# Nanobody variants against an Acidobacteriota anti-sigma factor antagonist

The target is an anti-sigma factor antagonist from Acidobacteriota.

Target sequence: MPPARGADSPFPRGSSISRGSDGAMEISLRQANGVHIVDVRGRLVIGASSDQLHQALTKLAESGARKIVLNLNDVAQIDSSGISAVVRHSISLGREGGVLRLVCGPGRVRDALTVTRLVEAIPTFETEAAALTGLA

Starting nanobody, numbered sequentially rather than by an antibody scheme: QLQLVESGGGLVQPGGSLRLSCEASGFTISGLPNYWYRQAPGKQRELVAFIVGEDETFYADSVKGRFTISRDNAKNTVYLQMNSLRPEDTAIYYCVTGDIRNSRVEFYWGKGTPVTVSS

Co-folded model of the target and the binder:
């Protein structure tokens, strides 16, 4: 008898989009006290994953979301296209009177944001709790 | 084959203006972070300005209000308009582009263009 939990993704089925052999990325949307939390897991790179994140953030902004926490802690790999999507939405949201905050703990992704100085452009925190402080 | 070529540097009096250009070849600069760094004699290299995304710009405090970074994607060129120049702005100015792949950053640097601000 196959173990049902071992065969299933730990994420809700409707929140996963996978394209290509190892380009899978999953986005989960949560909300807490007027703050939208976007959890990204997997690879955030050129192609489907960058497009999916772009679409998700665009739809949130169009729905009136103005306080967004983007959680990159489970992102294994990122490239310039993935980062460009994040930066574009952070800036666009700021122009609308909102704010995008990043959750990105120590690791390769955090290092890339640091050496490119993008952590100076987008408020970046190591934990979700820290990113929510003063926002909700 | 990837090249960044700066131009527009020179000798200028305090209070003057210069416009630096950085033309990229062998790759497209739109969508990548683009930076201007400078290095004065005997000093460490410092960030002057950078541009990301469509038109999002950032400046070092020492140049805010005097310098403007811009990009012409059709010409694959980044510019630095430098106004109200001071002797302290004397340096070699470098155009830099950062590319991120597999969570690693690779920086491409131009050869630099010298700017001298003196009477």
């Amino acid at each position: 008898m196959p173990p049902a939990r071992g065969a299933d993704s730990p994420f809700p089925r409707g929140s996963s989009i996978s394209r290509g052999s190892d380009g899978a990325m999953e986005i989960s949307l949560r909300q807490a006290n007027g703050v939208h939390i976007v959890d990204v897991r997997g690879r955030l790179v050129i192609g489907a994953s960058s497009d999916q994140l772009h679409q998700a953030l665009t739809k949130l902004a169009e729905s009136g979301a103005r306080k967004i926490v983007l959680n990159l802690n489970d992102v294994a790999q990122i490239d310039s296209s993935g980062i460009s999507a994040v930066v574009r939405h952070s800036i666009s949201l700021g122009r609308e009177g909102g704010v995008l905050r990043l959750v990105c703990g120590p690791g390769r992704v955090r290092d890339a944001l640091t050496v490119t100085r993008l952590v100076e452009a987008i408020p970046t925190f190591e934990t979700e709790a820290a990113a929510l402080t003063g926002l909700a | 084959q990837l090249q960044l070529v700066e131009s527009g540097g020179g000798l200028v009096q305090p209070g003057g203006s210069l416009r630096l250009s950085c033309e990229a070849s062998g790759f497209t600069i739109s969508g990548l972070p683009n930076y201007w760094y400078r290095q004065a004699p005997g000093k460490q290299r410092e960030l002057v300005a950078f541009i990301v995304g469509e038109d999002e710009t950032f400046y070092a405090d020492s140049v805010k209000g005097r310098f403007t970074i811009s990009r012409d994607n059709a010409k694959n060129t980044v510019y630095l308009q430098m106004n109200s120049l001071r002797p302290e702005d004397t340096a070699i100015y470098y155009c830099v582009t950062g590319d991120i792949r597999n969570s690693r950053v690779e920086f491409y640097w131009g050869k630099g263009t010298p700017v001298t601000v003196s009477s």

All structures and outcomes here are computed predictions, not measurements.

## Round 1: I100V and S103D

The predicted result of I100V with S103D is a large loss in affinity. In the starting binder's CDR3, Ile100 packs against target Ile78, Ile83 and Thr116 and hydrogen-bonds through its backbone to Ser80, while binder Ser103 bonds to the target's Ile78 backbone. Valine shortens one side chain and aspartate charges the other, but the variant has no reliable pose to show which matters. Neither is kept.

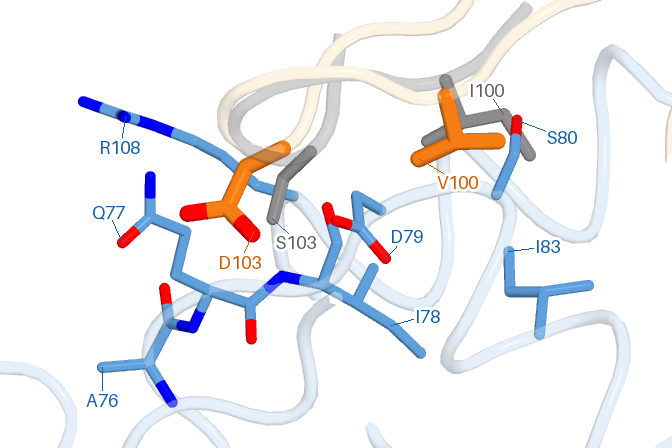
I100V and S103D are overlaid on the earlier pose, with old side chains gray, new ones orange and target residues, including Ile78, Ser80 and Arg108, blue. Throughout, dashed lines are the polar contacts of just the one model drawn; some don't hold up in repeat predictions, and the text doesn't count them.

## Round 2: Y35L

Predicted binding strength for Y35L is far lower than for the parent sequence. Tyr35 in CDR1 hydrogen-bonds to the backbone of target Thr116. Leucine has neither the reach nor the hydroxyl for that bond, which may explain why the variant cannot be placed with confidence. Tyr35 stays.

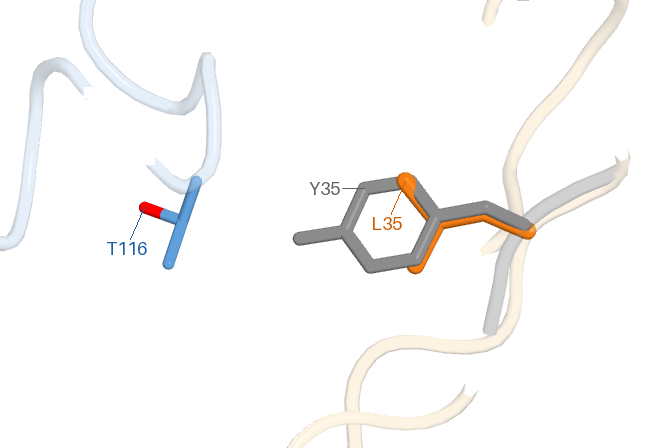
Y35L is overlaid on the earlier pose beside target Thr116.

## Round 3: I100Y

What I100Y does to modelled binding is reduce it sharply. The binder's Ile100 fits among target Ile78, Asp79, Ser80, Ile83 and Thr116, and no dependable complex emerges with tyrosine. The site plausibly suits the particular shape of isoleucine better than a broad ring with a polar tip. The mutation is dropped.

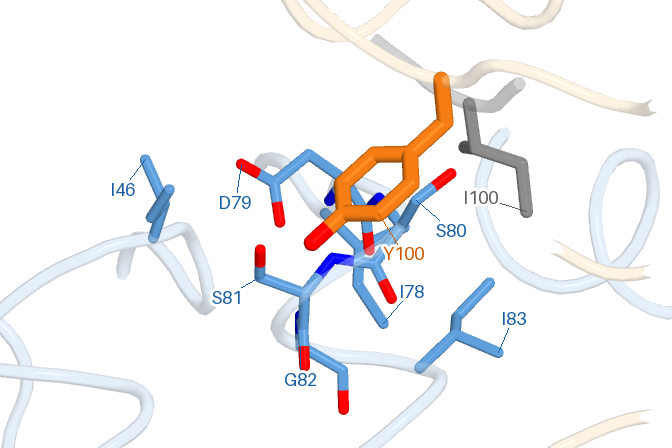
I100Y is overlaid near target Ile78, Asp79, Ser80 and Ile83.

## Round 4: F58Y and I100Y

Here F58Y with I100Y greatly lowers predicted binding. The additional mutation puts a hydroxyl on CDR2's Phe58, which rests against target Ala121. The binding mode is again uncertain, so F58Y does not rescue I100Y, and its own effect is hidden. The starting design remains the parent sequence.

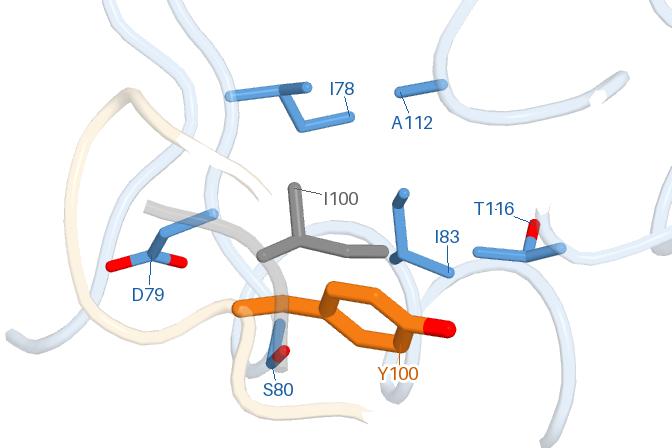
I100Y is overlaid near target Ile78, Ile83, Ala112 and Thr116.

## Round 5: D55R

D55R improves predicted binding. Asp55 in CDR2 only grazes target Arg95, whereas Arg55 hydrogen-bonds to it through the binder backbone. Elsewhere, binder Pro33, Val52 and Phe58 gain packing against target Leu118, Arg88 and Glu120, respectively. A backbone bond does not require arginine, and two positive charges are no natural match, so the gain may reflect a small shift in how the binder sits. D55R is carried forward.

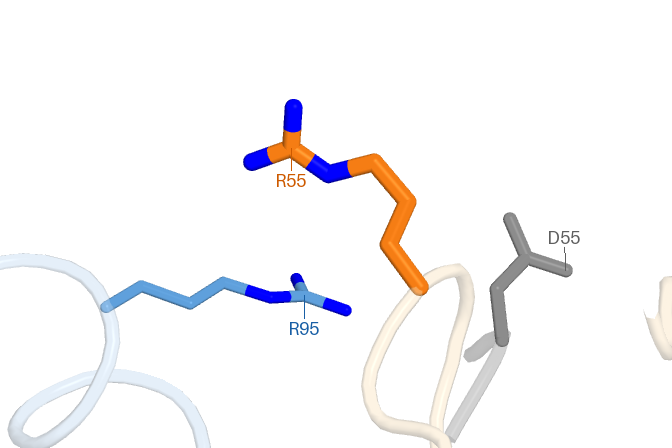
D55R is shown with target Arg95.

## Round 6: N102G

For N102G, the prediction is a large loss in affinity. Asn102 in CDR3 hydrogen-bonds to target Gln77, and the glycine variant finds no convincing pose. Losing the amide and making the loop more flexible could both contribute. Asn102 is retained.

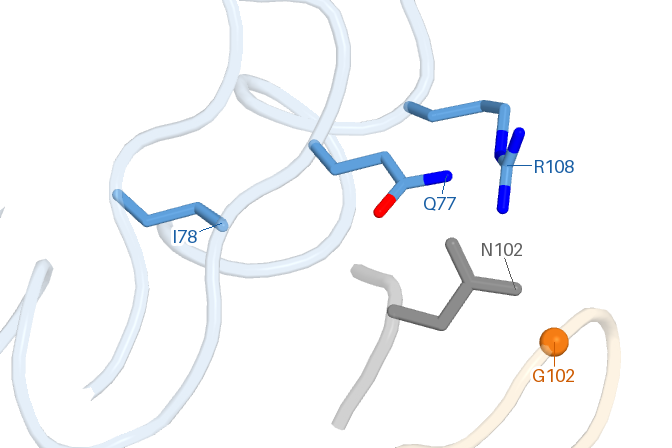
N102G is overlaid near target Gln77, Ile78 and Arg108.

## Round 7: F50I and D99R

Computed binding for F50I with D99R is much weaker than for the parent sequence. Phe50 in CDR2 lies against target Leu118 and Ala121, and Asp99 in CDR3 hydrogen-bonds to target Ser80. One mutation removes an aromatic face, while the other reverses a charge and adds bulk. Either could account for the unresolved pose, and both are discarded.

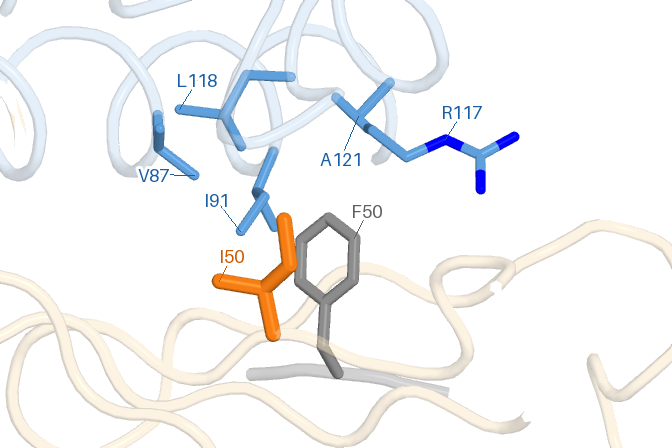
F50I is shown with target Val87, Arg117, Leu118 and Ala121.

## Round 8: P33I and E56L

The expected effect of P33I with E56L is to improve binding. In CDR1, Ile33 keeps proline's contact with target Leu118 and adds Thr116. In CDR2, Glu56 lies against target Arg88 and Ile91, whereas Leu56 settles among Val87, Ile91, Ala121 and Ile122, a nonpolar patch that should suit it better than a carboxylate.

Better hydrophobic packing seems to outweigh the losses: binder Arg55 no longer bonds to target Arg95, and binder Val52 and Ile100 stop packing against target Arg88 and Ser80, respectively. Neither mutation can be credited alone, and both join the parent sequence.

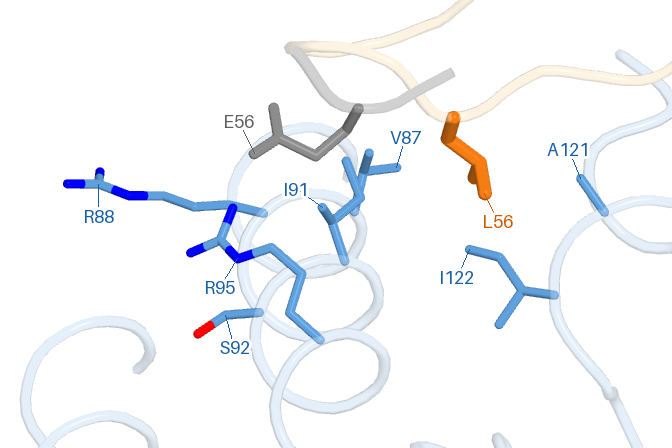
E56L is shown with target Val87, Arg88, Ile91, Ala121 and Ile122.

## Round 9: L56D and F58Y

Here L56D with F58Y lowers modelled binding. Binder Asp56 touches target Arg88 and Ile91 but gives up Val87, Ala121 and Ile122. The binder's ring at position 58 moves from target Glu120 to Ala121, and binder Ile33 loses target Leu118. Uncovering the nonpolar patch is a likely cost, though the tyrosine may contribute. Neither mutation is adopted.

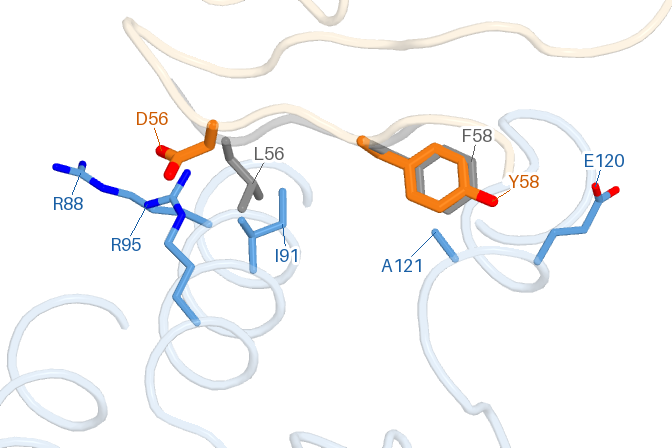
L56D and F58Y are shown near target Arg88, Ile91, Glu120 and Ala121, with the old binder laid onto the new pose.

## Round 10: I100L and F107L

I100L with F107L severely weakens predicted binding. In the parent's CDR3, Ile100 contacts target Ile78, Asp79, Ile83 and Thr116, while binder Phe107 covers target Val115. Both replacements remain hydrophobic, yet no trustworthy pose results, suggesting that shape matters at one or both sites. The parent sequence is unchanged.

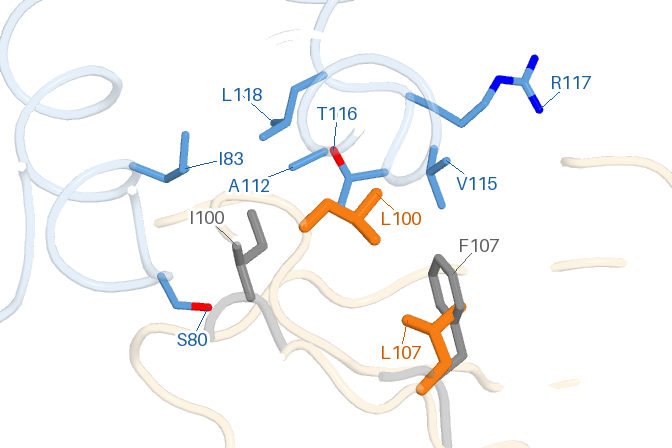
I100L and F107L are overlaid near target Ile83, Val115 and Thr116.

## Round 11: S103L and F107M

The calculations point to a large loss in affinity for S103L with F107M. The binder's small Ser103 bonds to the backbone of target Ile78 and sits against Arg108, where leucine would add bulk and remove a hydroxyl. Methionine replaces the binder's rigid ring over target Val115 with a flexible chain. The complex is too uncertain to separate these effects, and both mutations are dropped.

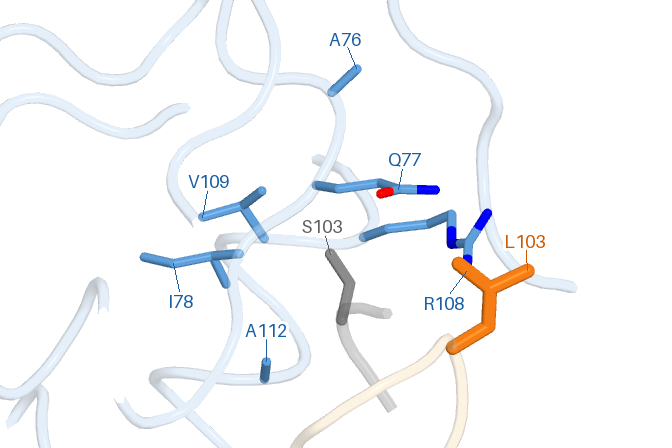
S103L is overlaid near target Gln77, Ile78 and Arg108.

## Round 12: G31N and S103D

Binding strength for G31N with S103D is predicted to be lower than for the parent sequence. Position 31 in CDR1 only brushes target Ser80 and Ser84, and asparagine adds a marginal contact with Ser81. Binder Asp103 gains a salt bridge to target Arg108 and packing against Gln77. It still bonds to the target's Ile78 backbone, but the bond between the two main chains disappears.

That pairing may be worth more than the salt bridge, although replacing glycine could also strain CDR1. Neither mutation is kept.

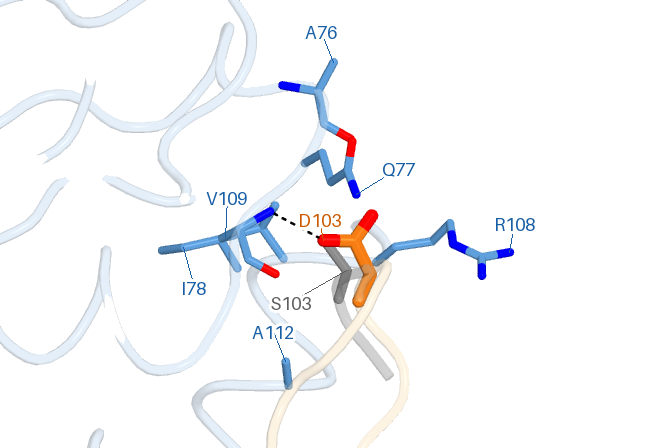
S103D is shown with target Gln77, Ile78 and Arg108.

## Round 13: F58Y and F107V

What F58Y with F107V does to computed binding is reduce it greatly. Binder Tyr58 keeps the packing against target Glu120 and adds a hydrogen bond to it. Binder Val107, however, loses target Val115 and has no consistent partner. Valine is probably too short for this contact, making it the likelier cause, though it is not tested alone. The parent sequence stands.

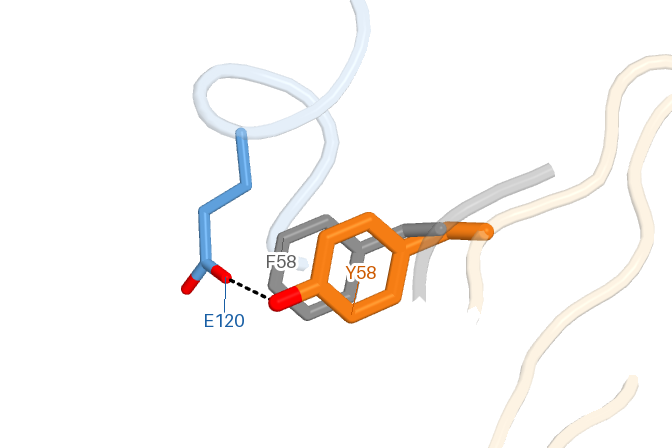
F58Y is shown with target Glu120.

## Round 14: G53A and I100T

Here G53A with I100T lowers expected binding by a wide margin. Gly53 in CDR2 lies at the edge of contact with target Val87, and alanine could restrict the loop. Threonine at binder position 100 puts a smaller, polar group beside target Ile78 and Ile83. No reliable pose is obtained, as with each earlier replacement of Ile100, which casts suspicion on I100T without clearing G53A. Both are discarded.

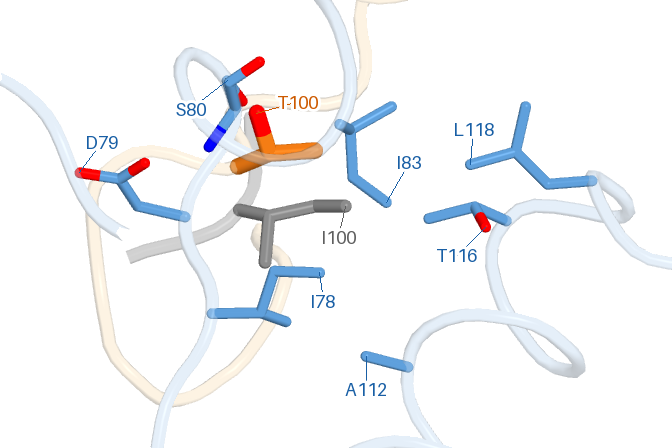
I100T is overlaid near target Ile78, Ser80, Ile83 and Thr116.

## Round 15: R55D and F58N

R55D with F58N greatly improves predicted binding. In this parent, binder Arg55 merely skims target Ile91. The restored Asp55 forms a salt bridge with target Arg95, as does neighboring binder Glu54. Binder Asn58 replaces ring packing against target Glu120 with a hydrogen bond, and the backbone of binder Gly31 gains a bond to target Ser84.

Polar partners plausibly suit these charged target residues. Since arginine is favored over aspartate in round 5, however, any benefit of Asp55 may depend on its neighbors, or F58N may supply the gain. Both mutations are carried forward.

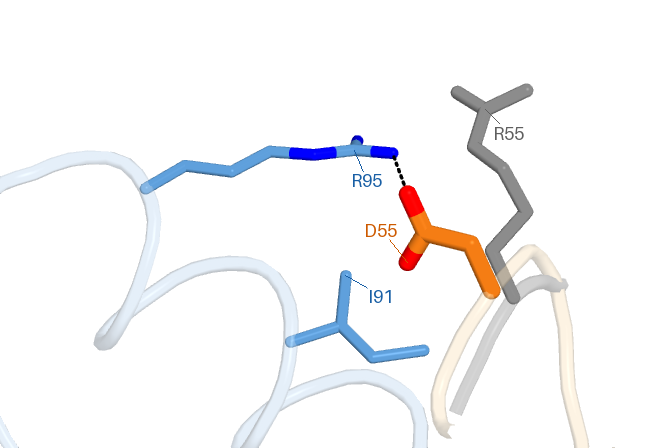
R55D is shown with target Ile91 and Arg95.

## Round 16: F50Y and L56I

The modelled result of F50Y with L56I is a large loss in affinity. Binder Tyr50 stays against target Arg117 and hydrogen-bonds to its backbone, but leaves Leu118 and Ala121. Binder Ile56 keeps target Val87 and Ile91 while losing Ala121 and Ile122. The bond from binder Asn58 to target Glu120 also goes. Together, two conservative mutations seem to loosen the packing by more than the new bond repays, and neither is retained.

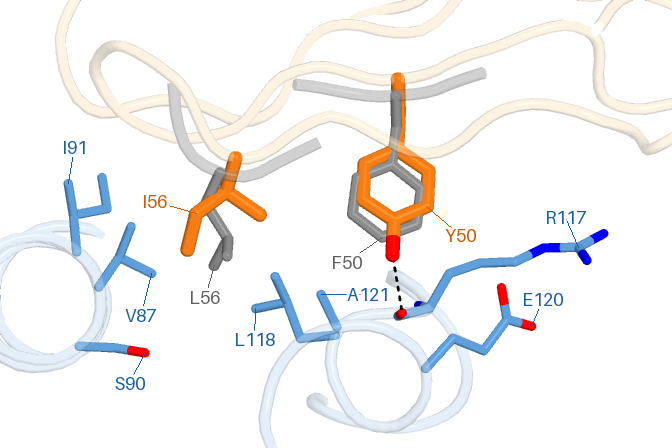
L56I and F50Y are shown with target Val87, Ile91, Arg117, Leu118 and Ala121.

## Round 17: V52Y and N102S

Predicted binding for V52Y with N102S is far weaker than for the parent sequence. Val52 in CDR2 nestles against target Val87 and Leu118, where tyrosine may be too large. Serine may be too short to preserve binder Asn102's hydrogen bond to target Gln77. The variant yields no dependable structure to test either explanation, and both mutations are dropped.

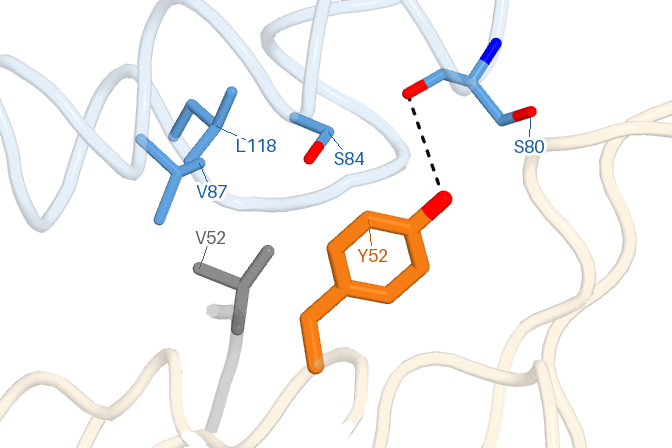
V52Y is overlaid near target Ser84, Val87 and Leu118.

## Final design: P33I, E56L and F58N

The best design comes from round 15. Its interface is modelled with confidence, and its predicted binding is far stronger than that of the start. Position 55 has returned to its original aspartate.

Final sequence: QLQLVESGGGLVQPGGSLRLSCEASGFTISGLINYWYRQAPGKQRELVAFIVGEDLTNYADSVKGRFTISRDNAKNTVYLQMNSLRPEDTAIYYCVTGDIRNSRVEFYWGKGTPVTVSS

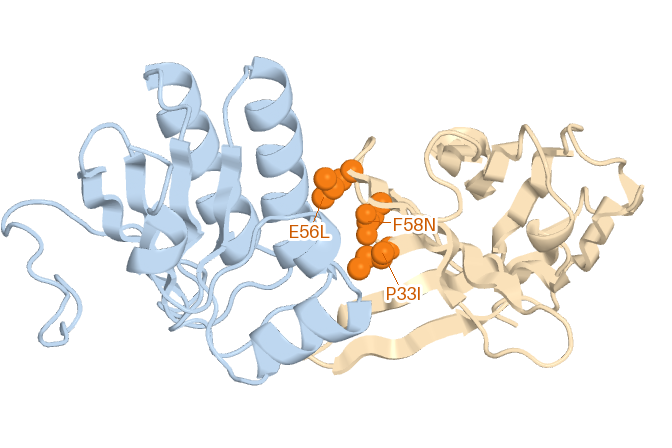
The final complex shows the target in pale blue and the binder in pale orange, with side chains that differ from the start as orange spheres.

## What the predictions favor

In CDR3, the predictions favor main-chain pairing of binder Ile100 and Ser103 with target Ser80 and Ile78, respectively, with isoleucine supplying nonpolar packing and serine staying small and polar. Binder Asp99 and Asn102 add hydrogen bonds to target Ser80 and Gln77, while hydrophobic Val105 and Phe107 cover the target helix around Val115. In CDR1, Tyr35 is favored for its reach to the target's Thr116 backbone.

Across target Val87, Ile91, Leu118, Ala121 and Ile122, the preferred binder surface is hydrophobic: Ile33, Phe50, Val52 and Leu56. At its edge, the best model pairs acidic binder Glu54 and Asp55 with target Arg95, and the amide of binder Asn58 with target Glu120, although the preference at position 55 may depend on context.

The clearest mutations to avoid are Y35L, I100Y and N102G, each strongly disfavored alone. Paired mutations argue more tentatively against any other replacement of Ile100, charge at position 56, extra bulk at 52 or 103, and replacement of Phe50 or Phe107. In these predictions, an added hydrogen bond or salt bridge is no assurance of a gain when hydrophobic packing or main-chain pairing is lost alongside it.